# Reading a nanobody interface on excinuclease ABC subunit C

The surface this nanobody covers on bacterial excinuclease ABC subunit C, a DNA repair protein, is formed by β-strands and the helices and loops beside them. All structures and binding effects here come from computation, and none has been measured in a laboratory.

Target sequence: MPENPFKYVYILRSLEYPDRHYTGCTDDLEARLKKHNQGDVPHTVKFRPWQIQTAVSFRSEAKARAFEKYLKSGSGREFARRHF

Starting nanobody: QVQLVESGGGLVQAGDSLRLSCAASGRTSSIFMVAWFRQAPGKEREFVAAIIWSDGSTYYADSVRGRFTISKDNAKNTVNLRMNSLKSEDTAIYYCAAFVRNLEGLVVFNNDNDYWGQGTQVTVSS

Each chain is numbered sequentially, without an antibody numbering scheme. Every mutant is made from the current lead and compared with it, and changes carry forward only when a mutant takes the lead.

## CDR3 and CDR1 along the target's strands

Binder N110 hydrogen-bonds to target T54 and rests against target F84. What does N110T do?

Prediction: Binding is about the same. Threonine only grazes target Q53 and T54, suggesting that the asparagine's contacts are dispensable here.

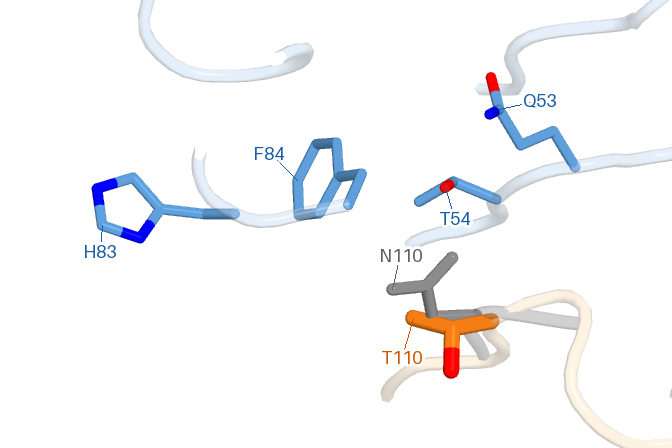
N110T near target Q53, T54 and F84, with the old side chain gray, the new one orange and target residues blue. Only one of the repeated predictions is pictured each time, with dashes for its possible hydrogen bonds; the text counts only contacts that most of the models share.

Binder F32, in CDR1, lies against target L33. How does F32Y fare?

Prediction: This mutant binds better and becomes the current lead. Tyrosine keeps the L33 contact and hydrogen-bonds to the backbone of target I52. Its hydroxyl probably supplies the gain, even though binder V107 loses a hydrogen bond to target S57.

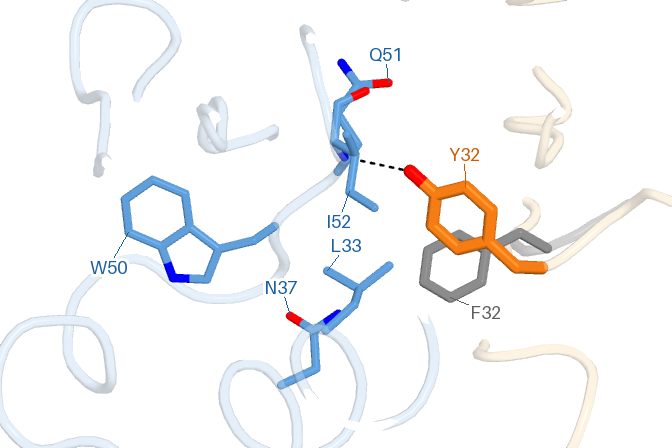
F32Y with target L33, Q51 and I52.

Binder V108 brushes target A55, while binder F109 contacts target I52 and pairs backbones with A55. What follows from V108Y and F109L?

Prediction: Little differs. Both new residues touch the strand only lightly, but binder N110 gains a backbone hydrogen bond with target Q53, which may compensate.

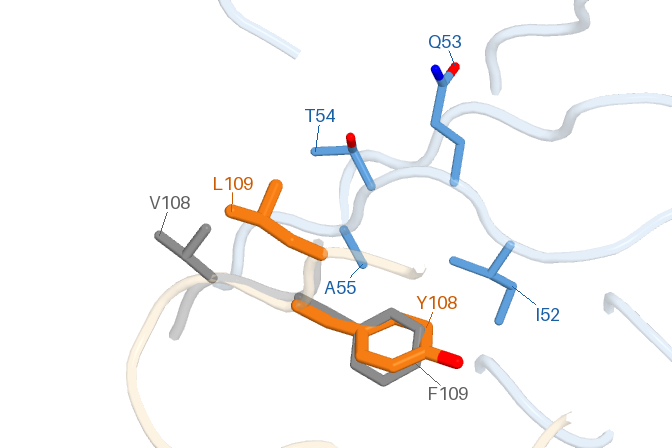
V108Y and F109L beside target I52, Q53, T54 and A55.

Binder M33 touches target L15, P49 and Q51, and binder N111 lies against target Q53, bonded backbone to backbone. What about M33V with N111L?

Prediction: The pair binds worse. Valine reaches only L15, and binder F37 loses that same residue. Leucine meets target R13 and Q53 without the backbone bond. Either loss could be responsible.

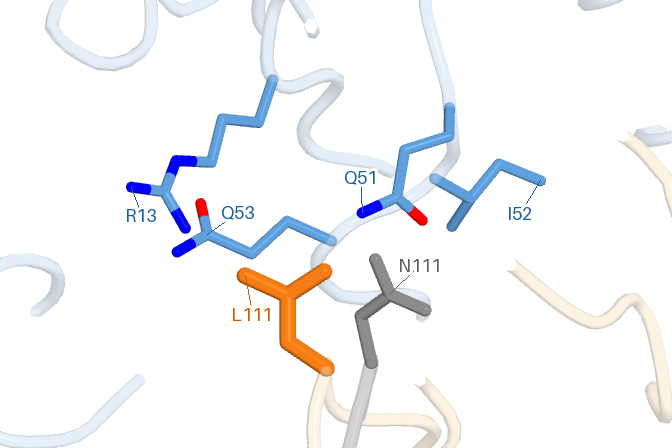
N111L near target R13 and Q53.

## Across the CDR3 loop

Binder F99 sits against target L15 and Q51, while binder N110 skims target Q53, T54 and F84. How do F99Y and N110G compare?

Prediction: Binding holds level. Tyrosine preserves both contacts, as expected of a similar ring, and glycine replaces a side chain that was only lightly engaged.

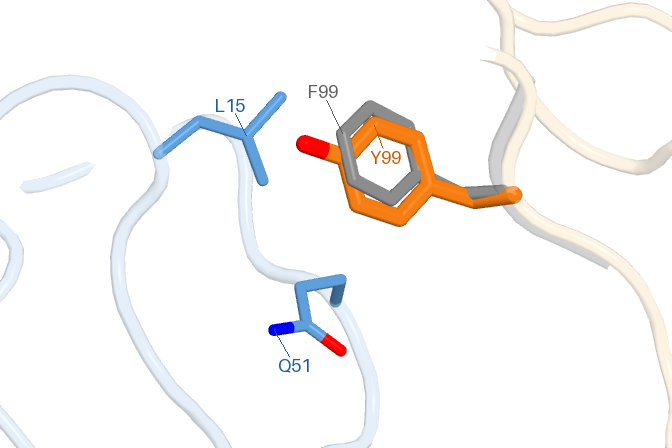
F99Y with target L15 and Q51.

Binder R101 forms a salt bridge with target E30, and binder E104 has no lasting target contact. What happens with R101L and E104K?

Prediction: The mutant binds better, and both changes enter the current lead. Leucine settles against target L29 and I52, binder L103 gains target Y8, and binder V107 regains its bond to target S57. Nonpolar packing may be worth more than the salt bridge. K104 makes no steady contact, but its charge could contribute.

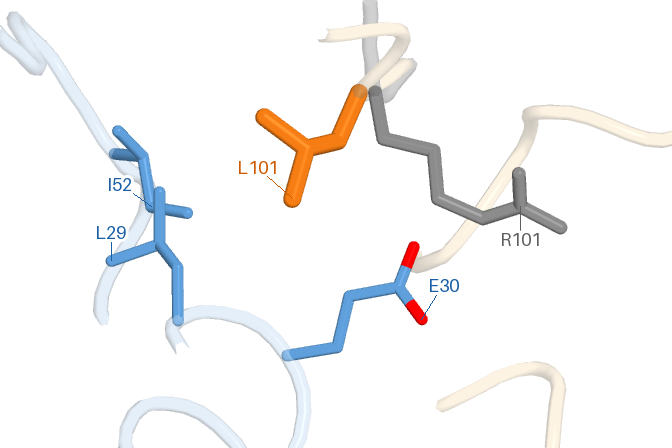
R101L among target L29, E30 and I52.

Binder V108 now contacts target V56, and binder N111 still touches and pairs backbones with target Q53. What do V108F and N111V bring?

Prediction: There is no clear difference. Phenylalanine lies on target T54, while valine just brushes target Q51. New packing may offset the lost backbone bond.

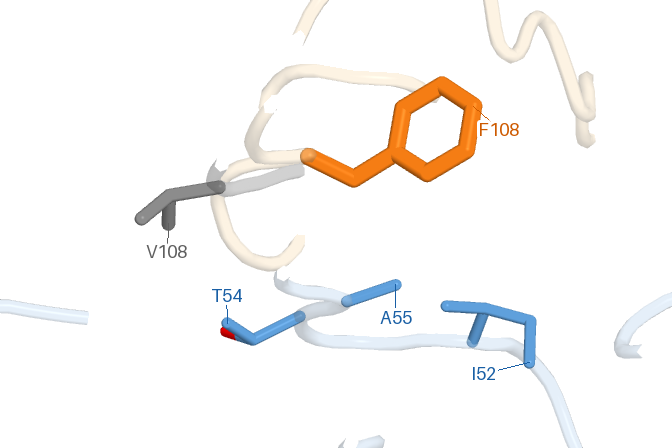
V108F near target I52, T54 and A55, with the old binder laid onto the new pose.

Binder L106 grazes target S57, while binder N110 hydrogen-bonds to target T54 and touches target F84. What is the effect of L106G with N110T?

Prediction: Better binding makes this the current lead. Glycine lies lightly against target F6, Y8 and S57. T110 hydrogen-bonds to the backbone of target A55, and binder V108 gains a backbone bond to S57, while binder N111 releases target Q53. Glycine's flexibility may let the loop resettle. N110T alone was neutral in the starting design, but neither change is isolated in this one.

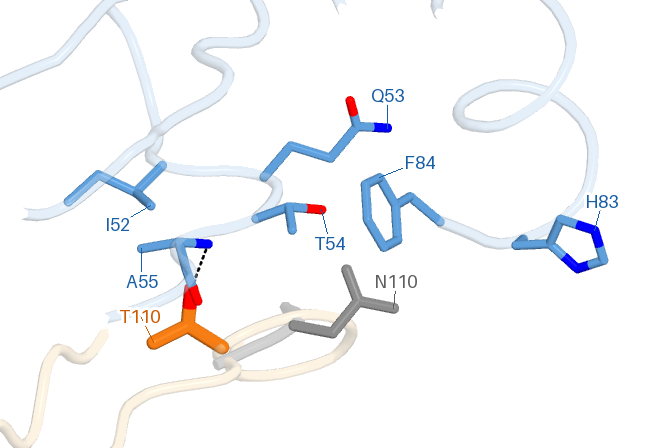
N110T beside target T54, A55 and F84.

Binder D114 makes no steady contact with the target. Does D114V matter?

Prediction: Binding stays much the same. Valine also stays clear of the target. Binder F109 gains target A55 as binder V108 loses its bond to target S57, with no evident net effect.

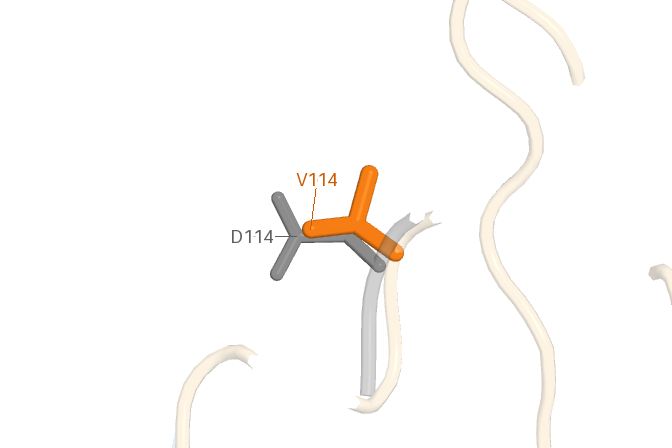
D114V, with no target residue close enough to be drawn.

## CDR2 and CDR3 on the strands and nearby loops

Binder Y59, in CDR2, hydrogen-bonds to the backbone of target N37 and rests on target R48 and P49. Binder T110 bonds to the backbone of target A55. How do Y59P and T110S fare?

Prediction: The mutant is level with the current lead. Proline keeps only P49, while serine bonds to target T54 and touches target F84. Added packing, including binder S54 on target K34, may make up for the tyrosine.

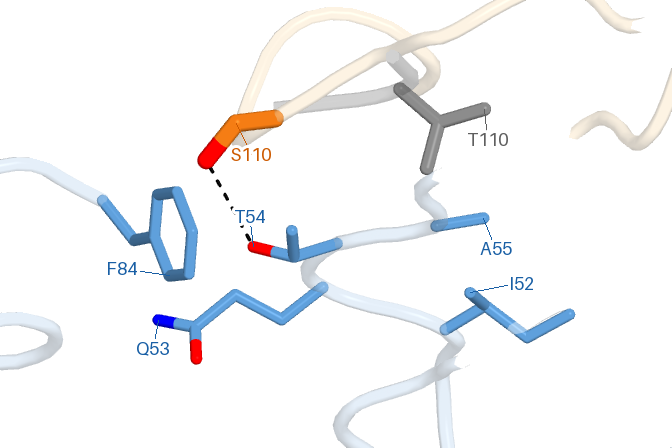
T110S near target T54, A55 and F84.

Binder F99 contacts target L15 and Q51, and binder F109 contacts target F84. What comes of F99L with F109W?

Prediction: This combination binds worse. Leucine keeps both partners, and tryptophan lies on target A55 and pairs with its backbone. However, binder Y32 trades its bond to target I52 for one to target N37, and binder M33 loses L15. The ring at 99 may help position CDR1, though the tryptophan could also be responsible.

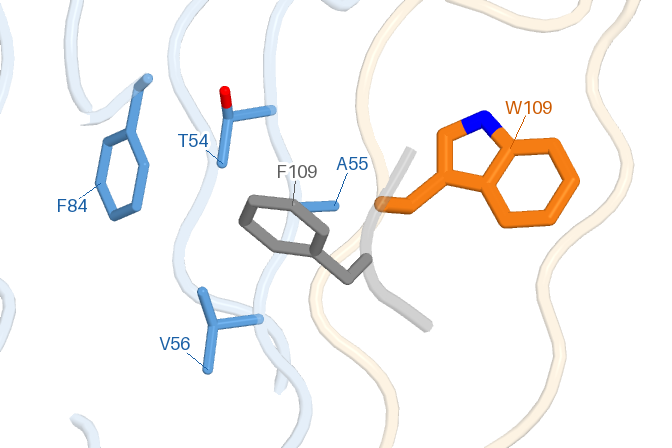
F109W with target A55, V56 and F84.

Binder G106 skims target F6, Y8 and S57. Binder V108 touches target Y8 and A55, and its backbone bonds to S57. What do G106V and V108S do?

Prediction: Binding is worse. V106 has no steady contact and S108 only glancing ones. Binder L101 and L103 also lose target L29 and Y8, respectively. A stiffer loop, a smaller nonpolar surface or both may be the cause.

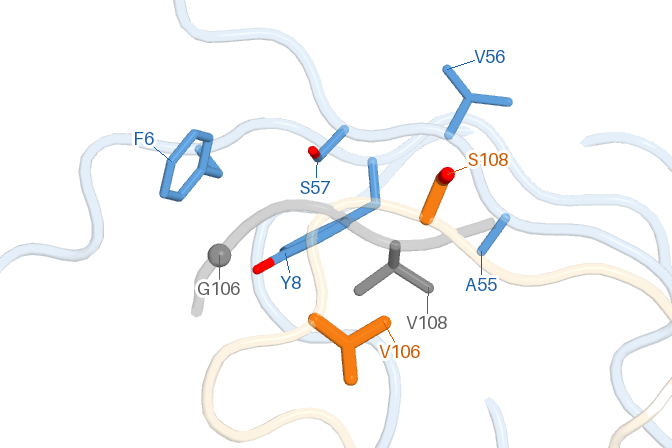
G106V and V108S near target F6, Y8, A55 and S57.

Binder Y59 engages target N37, R48 and P49, while binder F99 covers target L15 and Q51. What happens with Y59D and F99N?

Prediction: The mutant binds far worse. Aspartate retains R48 and P49 without the N37 bond, and asparagine hardly reaches L15 or Q51. Binder L101 also leaves target L29, and binder V108 loses its bond to target S57. Since a mutant containing Y59P held level, losing the ring at 99 is a likely cause, though the new charge may add to it.

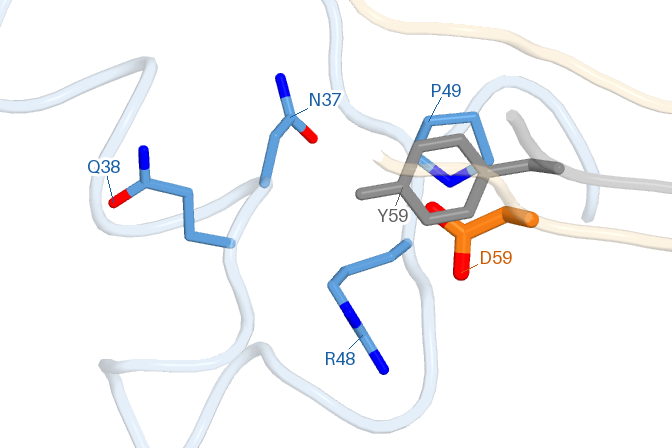
Y59D beside target N37, R48 and P49.

With binder F99 on target L15 and Q51, and binder G106 brushing target F6, Y8 and S57, how does F99S with G106V compare?

Prediction: It binds worse. Serine hydrogen-bonds to Q51 but gives up L15, and valine's backbone bonds to S57. Binder Y32 loses its bond to target I52, and binder L101 loses target L29. The new polar contacts apparently cannot replace what is lost.

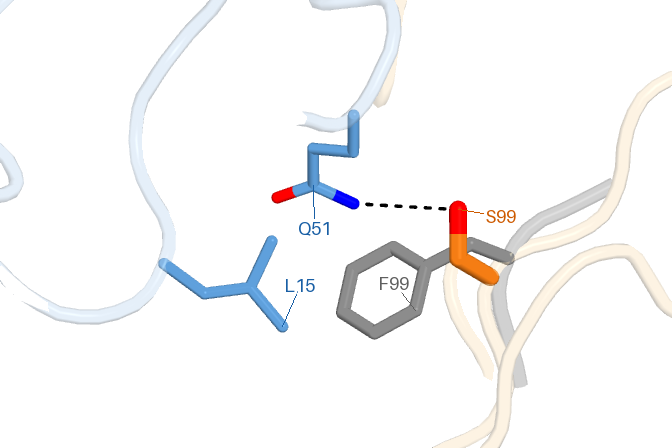
F99S with target L15 and Q51.

Binder Y59 meets target N37, R48 and P49, and binder F99 meets target L15 and Q51. What about Y59N with F99H?

Prediction: Binding comes out worse. Asparagine keeps R48 and P49 but lacks the N37 bond. Histidine retains Q51, leaves L15 and bonds to the backbone of target I52, which binder Y32 releases. This smaller, more polar ring may suit L15 poorly.

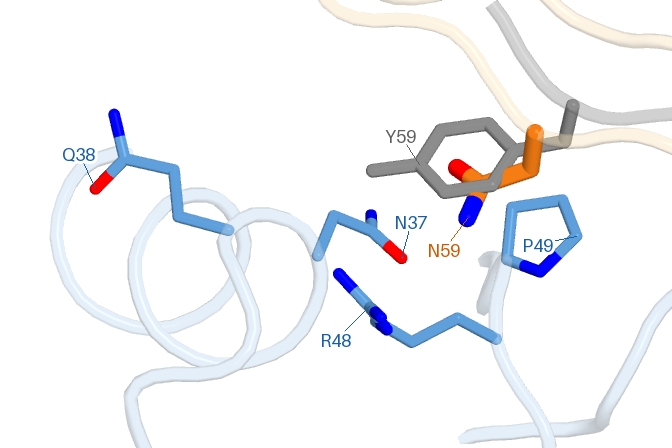
Y59N near target N37, R48 and P49.

Binder I52, in CDR2, touches target N37, and binder F99 touches target L15 and Q51. What results from I52S and F99I?

Prediction: The pair binds worse. Serine has no steady contact, and isoleucine keeps only L15. Binder Y32 loses target Q51 and I52, and binder M33 loses L15. Nonpolar character alone may be insufficient at 99, although I52S could share the blame.

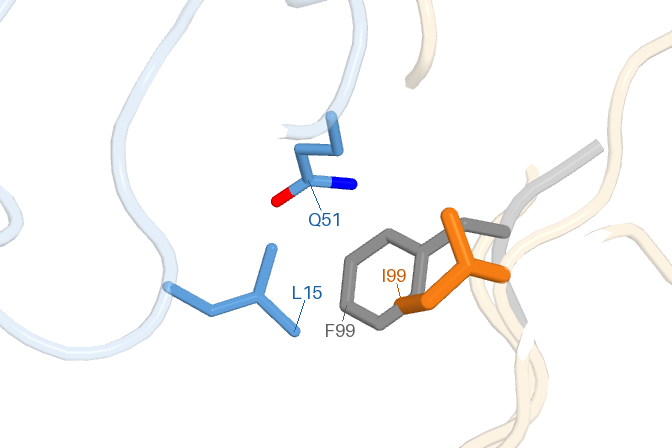
F99I with target L15 and Q51.

## The whole interface

The best design carries F32Y, R101L, E104K, L106G and N110T. It is predicted to bind far better than the starting nanobody, and its interface is modelled with confidence.

Final nanobody: QVQLVESGGGLVQAGDSLRLSCAASGRTSSIYMVAWFRQAPGKEREFVAAIIWSDGSTYYADSVRGRFTISKDNAKNTVNLRMNSLKSEDTAIYYCAAFVLNLKGGVVFTNDNDYWGQGTQVTVSS

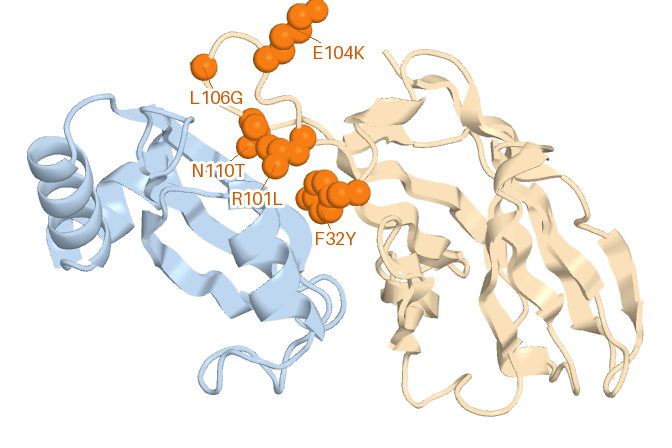
The final complex, with the target pale blue, the binder pale orange and side chains that differ from the start as orange spheres.

The predictions favor covering target L15 and P49 with large, mostly nonpolar side chains: binder M33, F37 and F47, with F99 spanning L15 and target Q51. Position 99 appears to want phenylalanine or tyrosine. Every mutant with another residue there is predicted to bind worse, although each carries a second change.

Tyrosine at binder position 32 has the clearest support, combining packing on target L33 with a hydrogen bond to the backbone of target I52. Leucine at binder 101 suits target L29 and I52, and the salt bridge to target E30 seems expendable. Along the strands, the predictions favor a flexible glycine at binder 106, a nonpolar residue at 108 and a small hydroxyl-bearing one at 110, while 114 tolerates losing its charge.

They argue against small or strongly polar residues at binder 99 and, less firmly, against valine at 106 or shortening the side chains at 33 and 52.